Minibinder design review: ArnR1-like winged helix-turn-helix protein

The target is an ArnR1-like winged helix-turn-helix domain-containing protein from Candidatus Lokiarchaeota.

Target sequence: MGNKFYTLMKKRGFSETLTVLNSFDNKEAVQARFFEKFEASDSYYNAYLRVKKSLLDTGLIKFKLNDANEKVIYLTEKGLKVLKKINEIEKLID

Starting binder sequence: DIEKELKKLIEENKKLRDELKELKKNVKNYSLSDVEEYKSIMKSYFLILDSDDFDYDEDDPLVQYLFDINDDAISLLKEIEKEIKSQ

Computed backbone of the complex, before any changes:
Amino acid sequence: MGNKFYTLMKKRGFSETLTVLNSFDNKEAVQARFFEKFEASDSYYNAYLRVKKSLLDTGLIKFKLNDANEKVIYLTEKGLKVLKKINEIEKLID
Amino acid sequence: DIEKELKKLIEENKKLRDELKELKKNVKNYSLSDVEEYKSIMKSYFLILDSDDFDYDEDDPLVQYLFDINDDAISLLKEIEKEIKSQ
Repeated sequence: MGNKFYTLMKKRGFSETLTVLNSFDNKEAVQARFFEKFEASDSYYNAYLRVKKSLLDTGLIKFKLNDANEKVIYLTEKGLKVLKKINEIEKLID
Repeated sequence: DIEKELKKLIEENKKLRDELKELKKNVKNYSLSDVEEYKSIMKSYFLILDSDDFDYDEDDPLVQYLFDINDDAISLLKEIEKEIKSQ
């Protein structure tokens, strides 16, 4: 499969990771809080891990440090646009 | 060597999964303390898999296999905990 996006879209954790990050006020979360919310939705840790490197490589998510020097996962502008397109497609198919 | 470490993790996680399958067959012989020991082991694998130094190719069939085995272990441990708590 030469299309990285198509391959990634097939993975269970792809849209779920973007969706969970989008649910935070600034579309960002300290990593510990991200996992708390990810688990509360009855998701599996590995669903995120299976897609983490691809989400970083495509620029859909990124890491940064906050003022307390904590690792923060955030949804990029590109990631938000991709998530909106996914949601639009899902509405059309439903 | 990432390939060497990957094969080692696969063998370790296969052993863990098989061990949990046997535990599930004999769940009455185990306690929540035993479950907590396995949770600690599962957390150690999460830390390895999430490490920036573990630079795997997500599309590698061996990586997919490792995650599948690790998922099986997680699922088994959850079922075991539920069964012990229901006793």

All structures and binding outcomes described here are computational predictions, not measurements.

1. L49I+F67W left computed binding about level. Binder Ile49 packed against target Leu49, which the original leucine only grazed. In the binder's third helix, Trp67 covered target Asn46, Leu49 and Arg50 as Phe67 had, but lost a backbone hydrogen bond to Arg50. The larger ring seemed tolerated, and the parent sequence was kept.

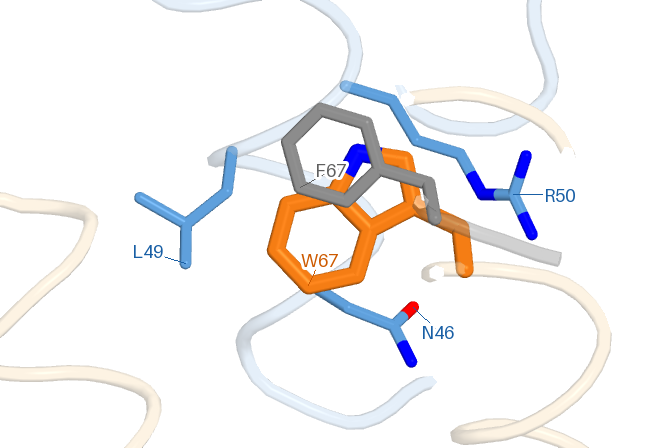
F67W beside target Asn46, Leu49 and Arg50, with the old side chain gray, the new one orange and target residues blue. Dashes in these pictures mark polar contacts in a single prediction; a bond that most other predictions lack is treated as absent in the text.

2. F67I+N70L was predicted to destabilize the complex severely, and no reliable binding arrangement emerged. The changes removed the binder's aromatic ring from target Asn46, Leu49 and Arg50 and replaced an amide hydrogen-bonded to Asn46 with a hydrocarbon. Either loss could have mattered.

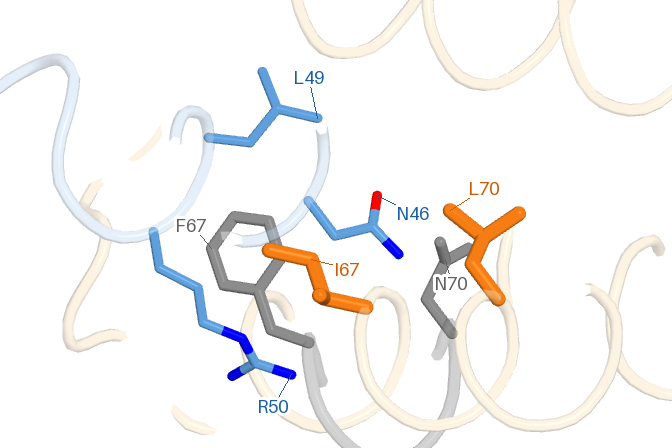
F67I+N70L with target Asn46, Leu49 and Arg50.

3. With Y56H+D71G, computed binding went down. In the binder's loop, His56 made a backbone hydrogen bond to target Lys53, replacing Tyr56's packing there and its bond to the target Leu49 backbone. Gly71 gave up the aspartate's salt bridge to target Arg50 and hydrogen bond to Asn46. Glycine may also have loosened the helix.

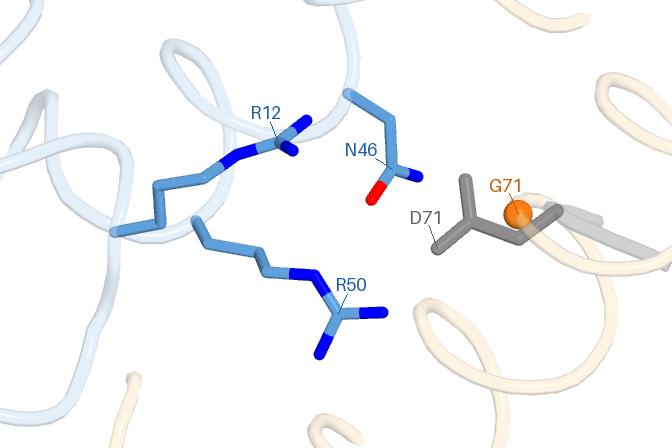
D71G with target Arg12, Asn46 and Arg50.

4. Y56E+K78Y lowered computed binding. Binder Glu56 hardly reached target Lys53 despite their opposite charges, and Tyr78 found no lasting contact where lysine had brushed target Tyr44. Since Tyr56 had the more substantial contacts, its loss was the likelier cause.

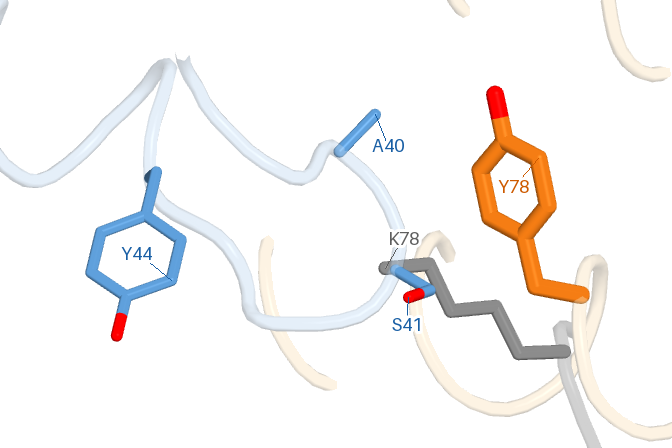
K78Y with target Ala40, Ser41 and Tyr44.

5. Computed binding fell sharply for E58L+D68M, which could not be placed confidently on the target. Binder Glu58 had hydrogen-bonded to the backbone of target Lys52, Lys53 and Ser54 and to the Ser54 side chain, while Asp68 had paired with target Arg50. Neither nonpolar replacement could reproduce that chemistry.

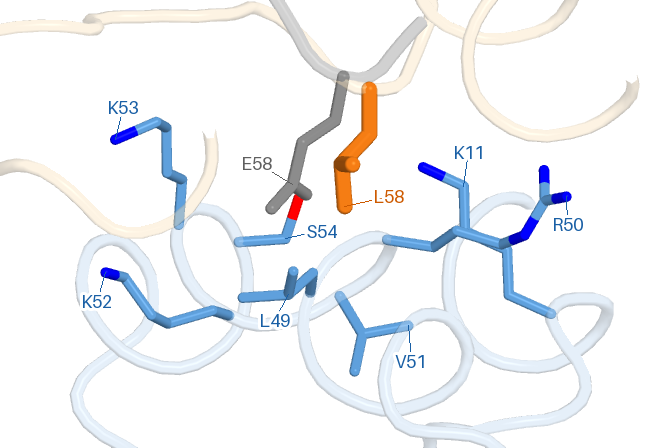
E58L overlaid on the parent pose, with target Lys11 and Leu49 through Ser54.

6. E37L+F67I was predicted to destabilize the complex. Binder position 37 made no stable contact before or after. Ile67 still packed on target Asn46 and Arg50 but lost Leu49, suggesting that it covered this patch less well than a ring. The milder drop than in candidate 2 cast suspicion on N70L there.

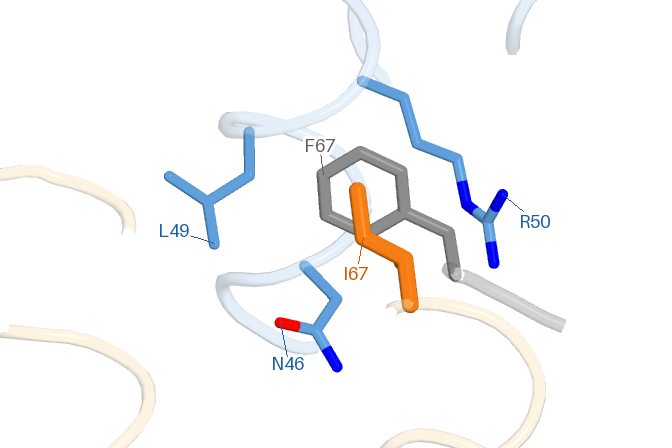
F67I with target Asn46, Leu49 and Arg50.

7. E58D+D71L made little difference to computed binding. The shorter binder Asp58 held target Ser54 but lost the glutamate's other contacts, and Leu71 traded target Asn46 and Arg50 for packing on Tyr44. New contacts, including a salt bridge from binder Asp52 to target Lys71, may have compensated. The parent sequence stayed.

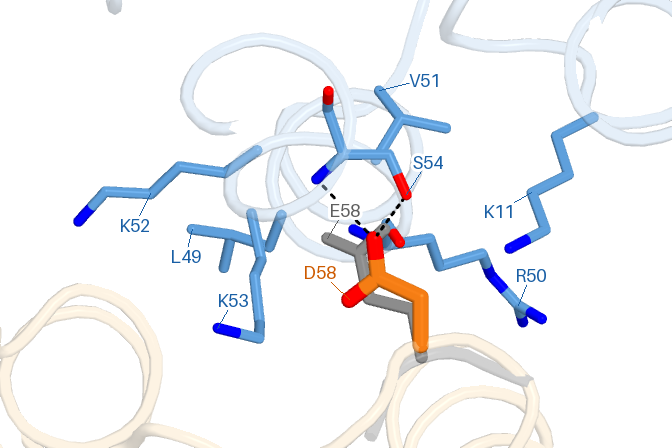
E58D with target Lys11 and Leu49 through Ser54.

8. For E58D+D68V, computed binding dropped steeply and no dependable pose was found. Because E58D had been tolerated in candidate 7, binder position 68 was the stronger suspect. Valine could not form the salt bridge to target Arg50, and its branching generally suits helices poorly.

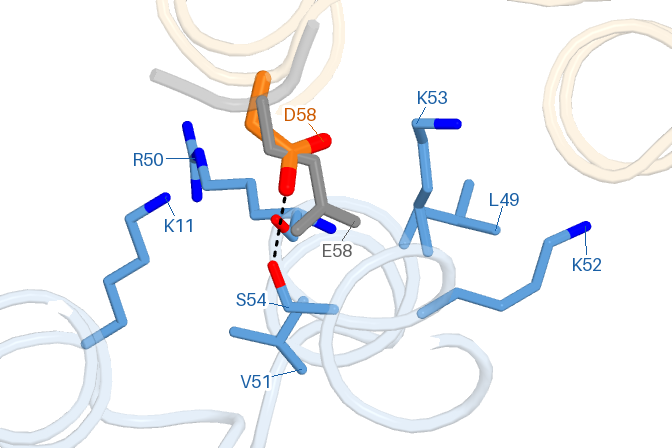
E58D among target Lys11, Arg50, Val51, Lys52, Lys53 and Ser54.

9. D50Y+D71H was predicted to destabilize the complex greatly, leaving its geometry uncertain. Binder Asp50, in the second helix, had packed on target Leu49 and formed a salt bridge with Lys52. Asp71 had been replaced without net cost in candidate 7, so the bulky, uncharged Tyr50 was the more probable problem.

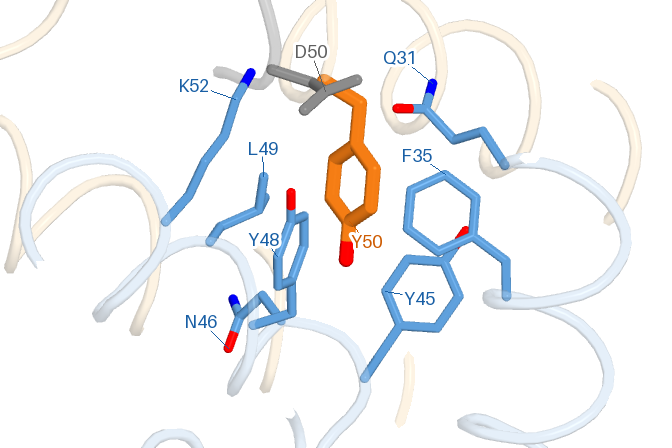
D50Y with target residues including Tyr45, Leu49 and Lys52.

10. N70Q+K78R was predicted to stabilize the complex and became the parent sequence. Binder Gln70 only skimmed target Asn46, losing the asparagine's hydrogen bond. Arg78, however, bonded to the backbone of target Ser41 and Asp42 and packed on Tyr44. Its guanidinium group, which can donate several hydrogen bonds at once, plausibly drove the gain, though neither change was tested alone.

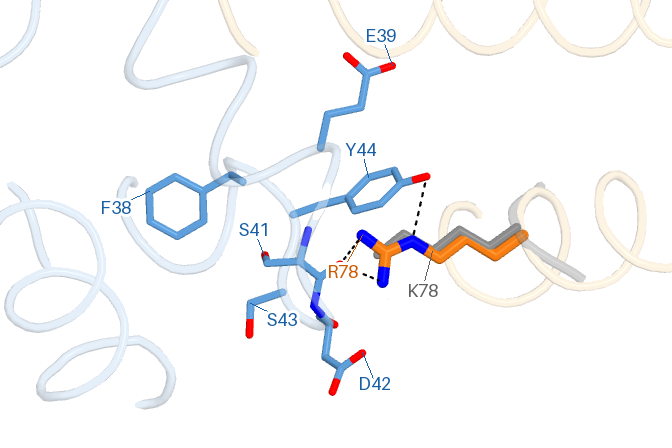
K78R, with the earlier binder overlaid on the new pose, beside target Phe38, Glu39 and Ser41 through Tyr44.

11. K43R+D52Y sent computed binding far down. Binder Arg43 kept the packing on target Phe35 and added a salt bridge to Glu39, while Tyr52 lost the bridge to target Lys71 and found no replacement. Binder Phe46 also left target Phe35, and Tyr56 lost its backbone bond to target Leu49. The damage may therefore have spread beyond the changed positions.

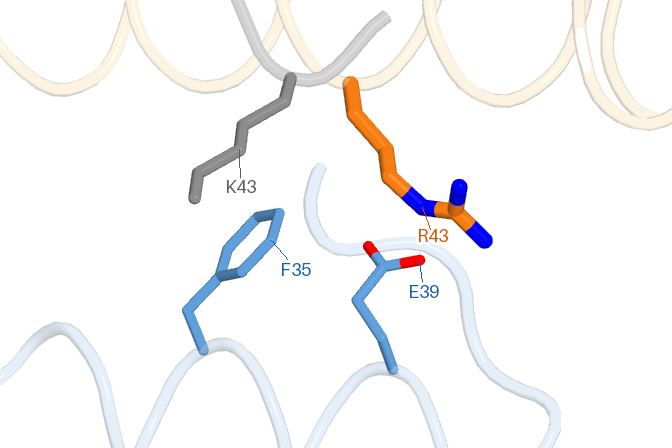
K43R with target Phe35 and Glu39.

12. Computed binding held roughly steady with F46Y+D71N. Binder Tyr46 retained target Phe35, Tyr45 and Asn46 but not Leu49. Asn71 kept the hydrogen bond to target Asn46 and exchanged salt bridges with Arg12 and Arg50 for packing on Tyr44, to which binder Ser75 now bonded. These trades apparently balanced, and neither change was kept.

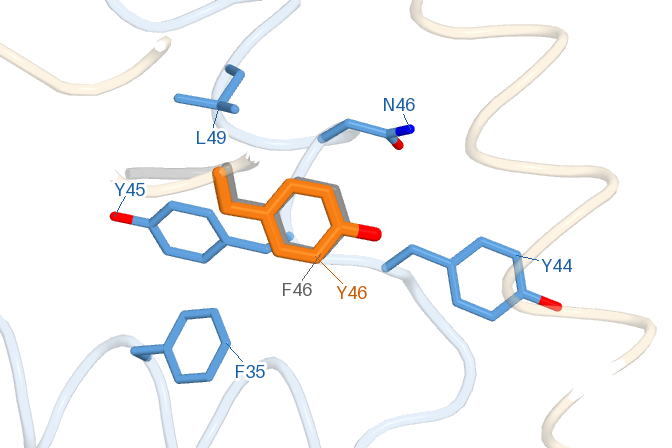
F46Y with target Phe35, Tyr44, Tyr45, Asn46 and Leu49.

13. Computed binding went up with D71E+S75D, and both changes joined the parent sequence. The longer binder Glu71 preserved the salt bridges to target Arg12 and Arg50 while packing on Tyr44 and Asn46. Asp75 hydrogen-bonded to and packed on Tyr44, where serine had made no lasting contact, and binder Gln70 now bonded to Asn46. Engaging the tyrosine without giving up the arginines probably helped.

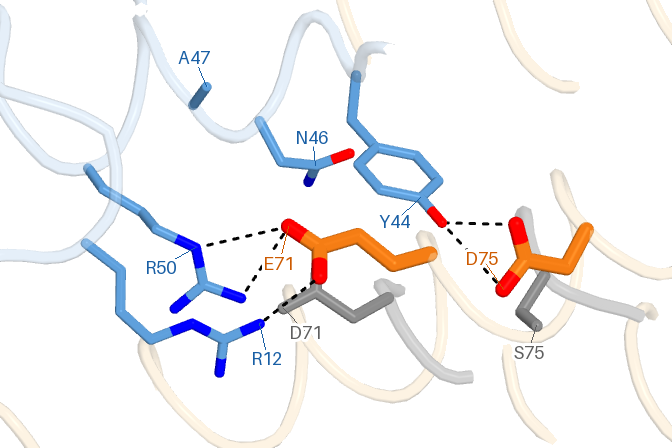
D71E+S75D with target Arg12, Tyr44, Asn46, Ala47 and Arg50.

14. D50E+R78I was predicted to destabilize the complex heavily, with no trustworthy pose. Binder Asp50 had been hydrogen-bonding to target Gln31 and Tyr45 as well as pairing with Lys52, a network that a longer acid might not fit. Isoleucine could not replace Arg78's bonds to the backbone of target Phe38, Ser41, Asp42 and Ser43. The two effects could not be separated.

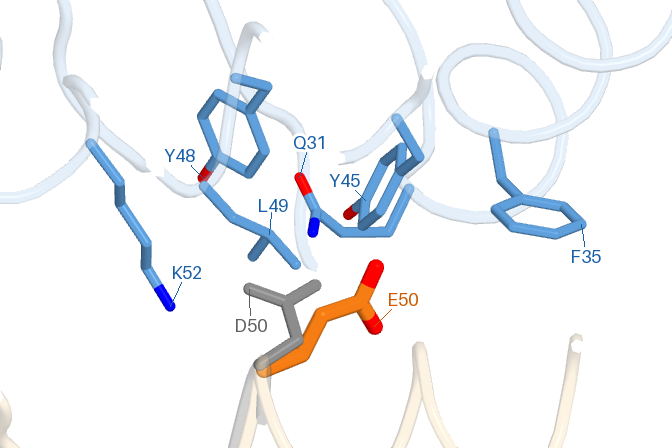
D50E overlaid on the parent pose, with target residues including Gln31, Tyr45 and Lys52.

15. Q70V+E71D brought a large fall in computed binding. Binder Val70 packed on target Asn46 instead of hydrogen-bonding to it. Asp71 bonded to Asn46 and Arg50 but lost Arg12 and Tyr44, while binder Phe46 and Tyr56 both let go of target Leu49. Aspartate had served at 71 before, hinting that valine contributed, in line with the suspicion about Leu70.

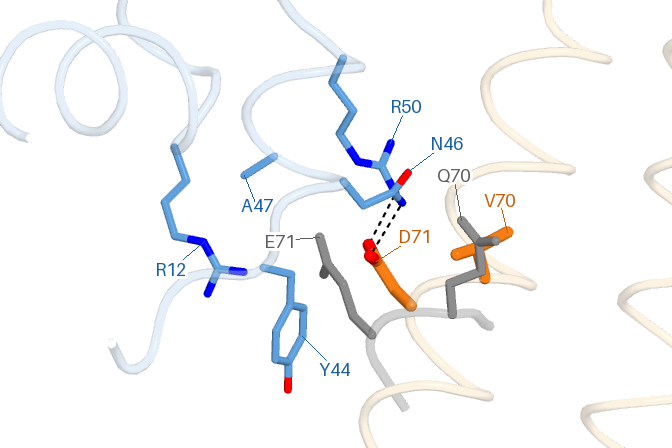
Q70V+E71D with target Arg12, Tyr44, Asn46, Ala47 and Arg50.

16. With E58K+D68F, the complex was predicted to be much less stable. Binder Lys58 put a positive charge beside target Lys11, the glutamate's salt-bridge partner, and lost the hydrogen bonds to Lys52 through Ser54. Phe68 made no persistent contact where aspartate had bridged target Arg12 and Arg50. Both changes seemed ill matched to this basic surface.

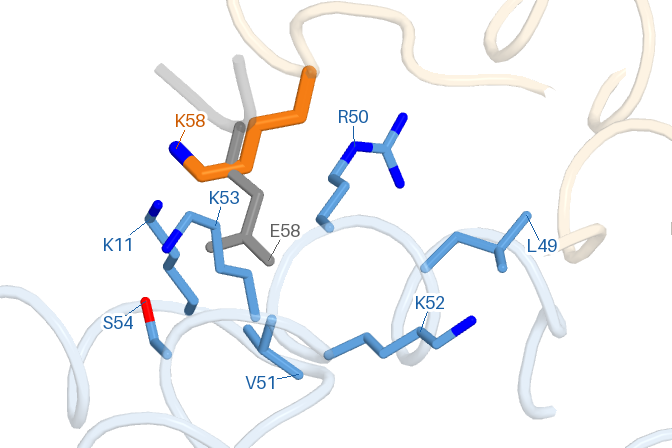
E58K with target Lys11 and Leu49 through Ser54.

17. F67D+E71I reduced computed binding. Binder Asp67 gained a salt bridge to target Arg50 and a hydrogen bond to Asn46 but lost the packing on Leu49. Ile71 kept only target Tyr44, giving up both arginines. The new polar contacts apparently did not repay those losses.

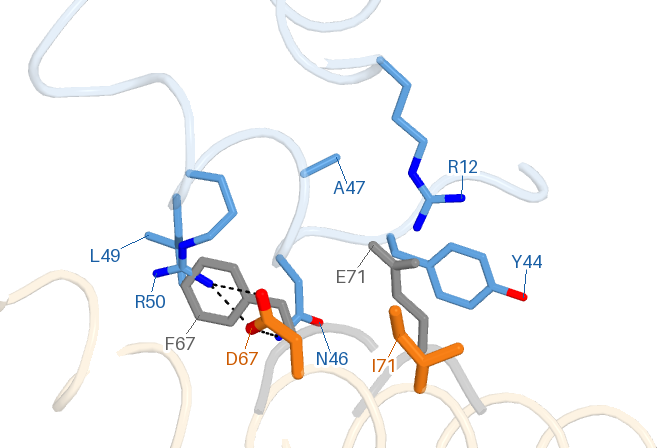
F67D+E71I with target Arg12, Tyr44, Asn46, Leu49 and Arg50.

18. Computed binding went down markedly for E58W+F67Q, and its placement was unresolved. Tryptophan removed the carboxylate that had tied the binder's loop to target Lys11 and Lys52 through Ser54, while glutamine removed the ring lying on target Asn46, Leu49 and Arg50. Both losses probably counted.

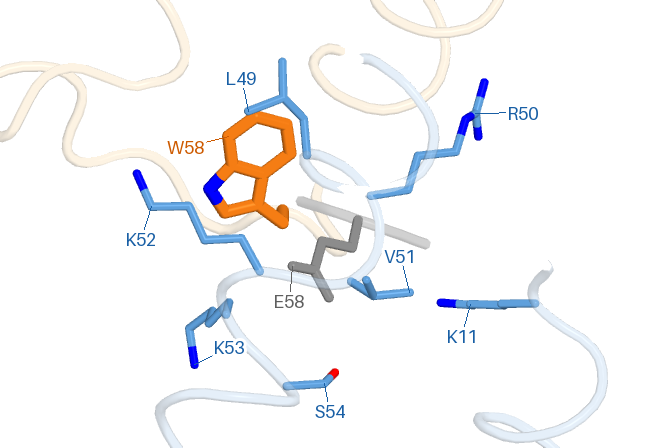
E58W with target Lys11 and Leu49 through Ser54.

The best design was candidate 13, carrying N70Q+D71E+S75D+K78R. Its computed binding was far above that of the starting binder, and its interface was predicted with confidence.

Final binder sequence: DIEKELKKLIEENKKLRDELKELKKNVKNYSLSDVEEYKSIMKSYFLILDSDDFDYDEDDPLVQYLFDIQEDAIDLLREIEKEIKSQ

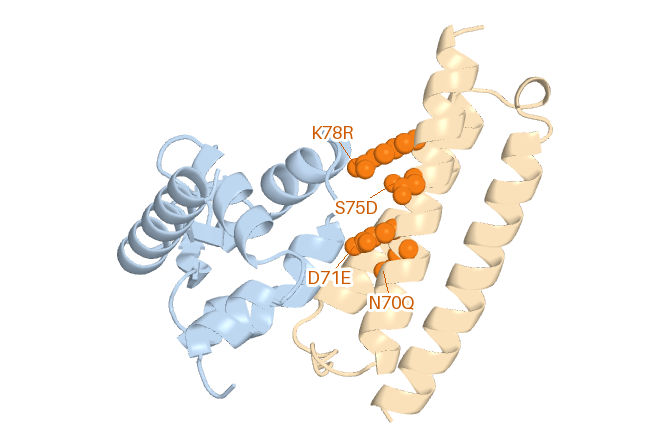
The final complex, with the target pale blue, the binder pale orange and side chains that differ from the start as orange spheres.

The predictions favored acidic binder residues facing the target's basic ones: Asp50 at Lys52, Asp52 at Lys71, Glu58 at Lys11 and the Lys52 to Ser54 backbone, and Asp68 and Glu71 at Arg12 and Arg50. They also favored aromatic rings at binder positions 46, 56 and 67, which surrounded target Leu49, with Phe46 extending to Phe35 and Tyr45. Along the third helix, the preferred set was an amide at 70 for target Asn46, Glu71 and Asp75 against Tyr44, and Arg78 bonding to the backbone of Phe38 and Ser41 through Ser43.

Position 71 accepted some uncharged side chains, and conservative changes at 46, 49, 58 and 67 appeared in candidates with little net effect. The predictions argued against removing the acid at 50, 52, 58 or 68, lengthening Asp50, replacing Tyr56 or Arg78, and putting a hydrophobic residue at 70 or a nonaromatic one at 67. Because every candidate paired two changes, these single-position preferences remain inferences.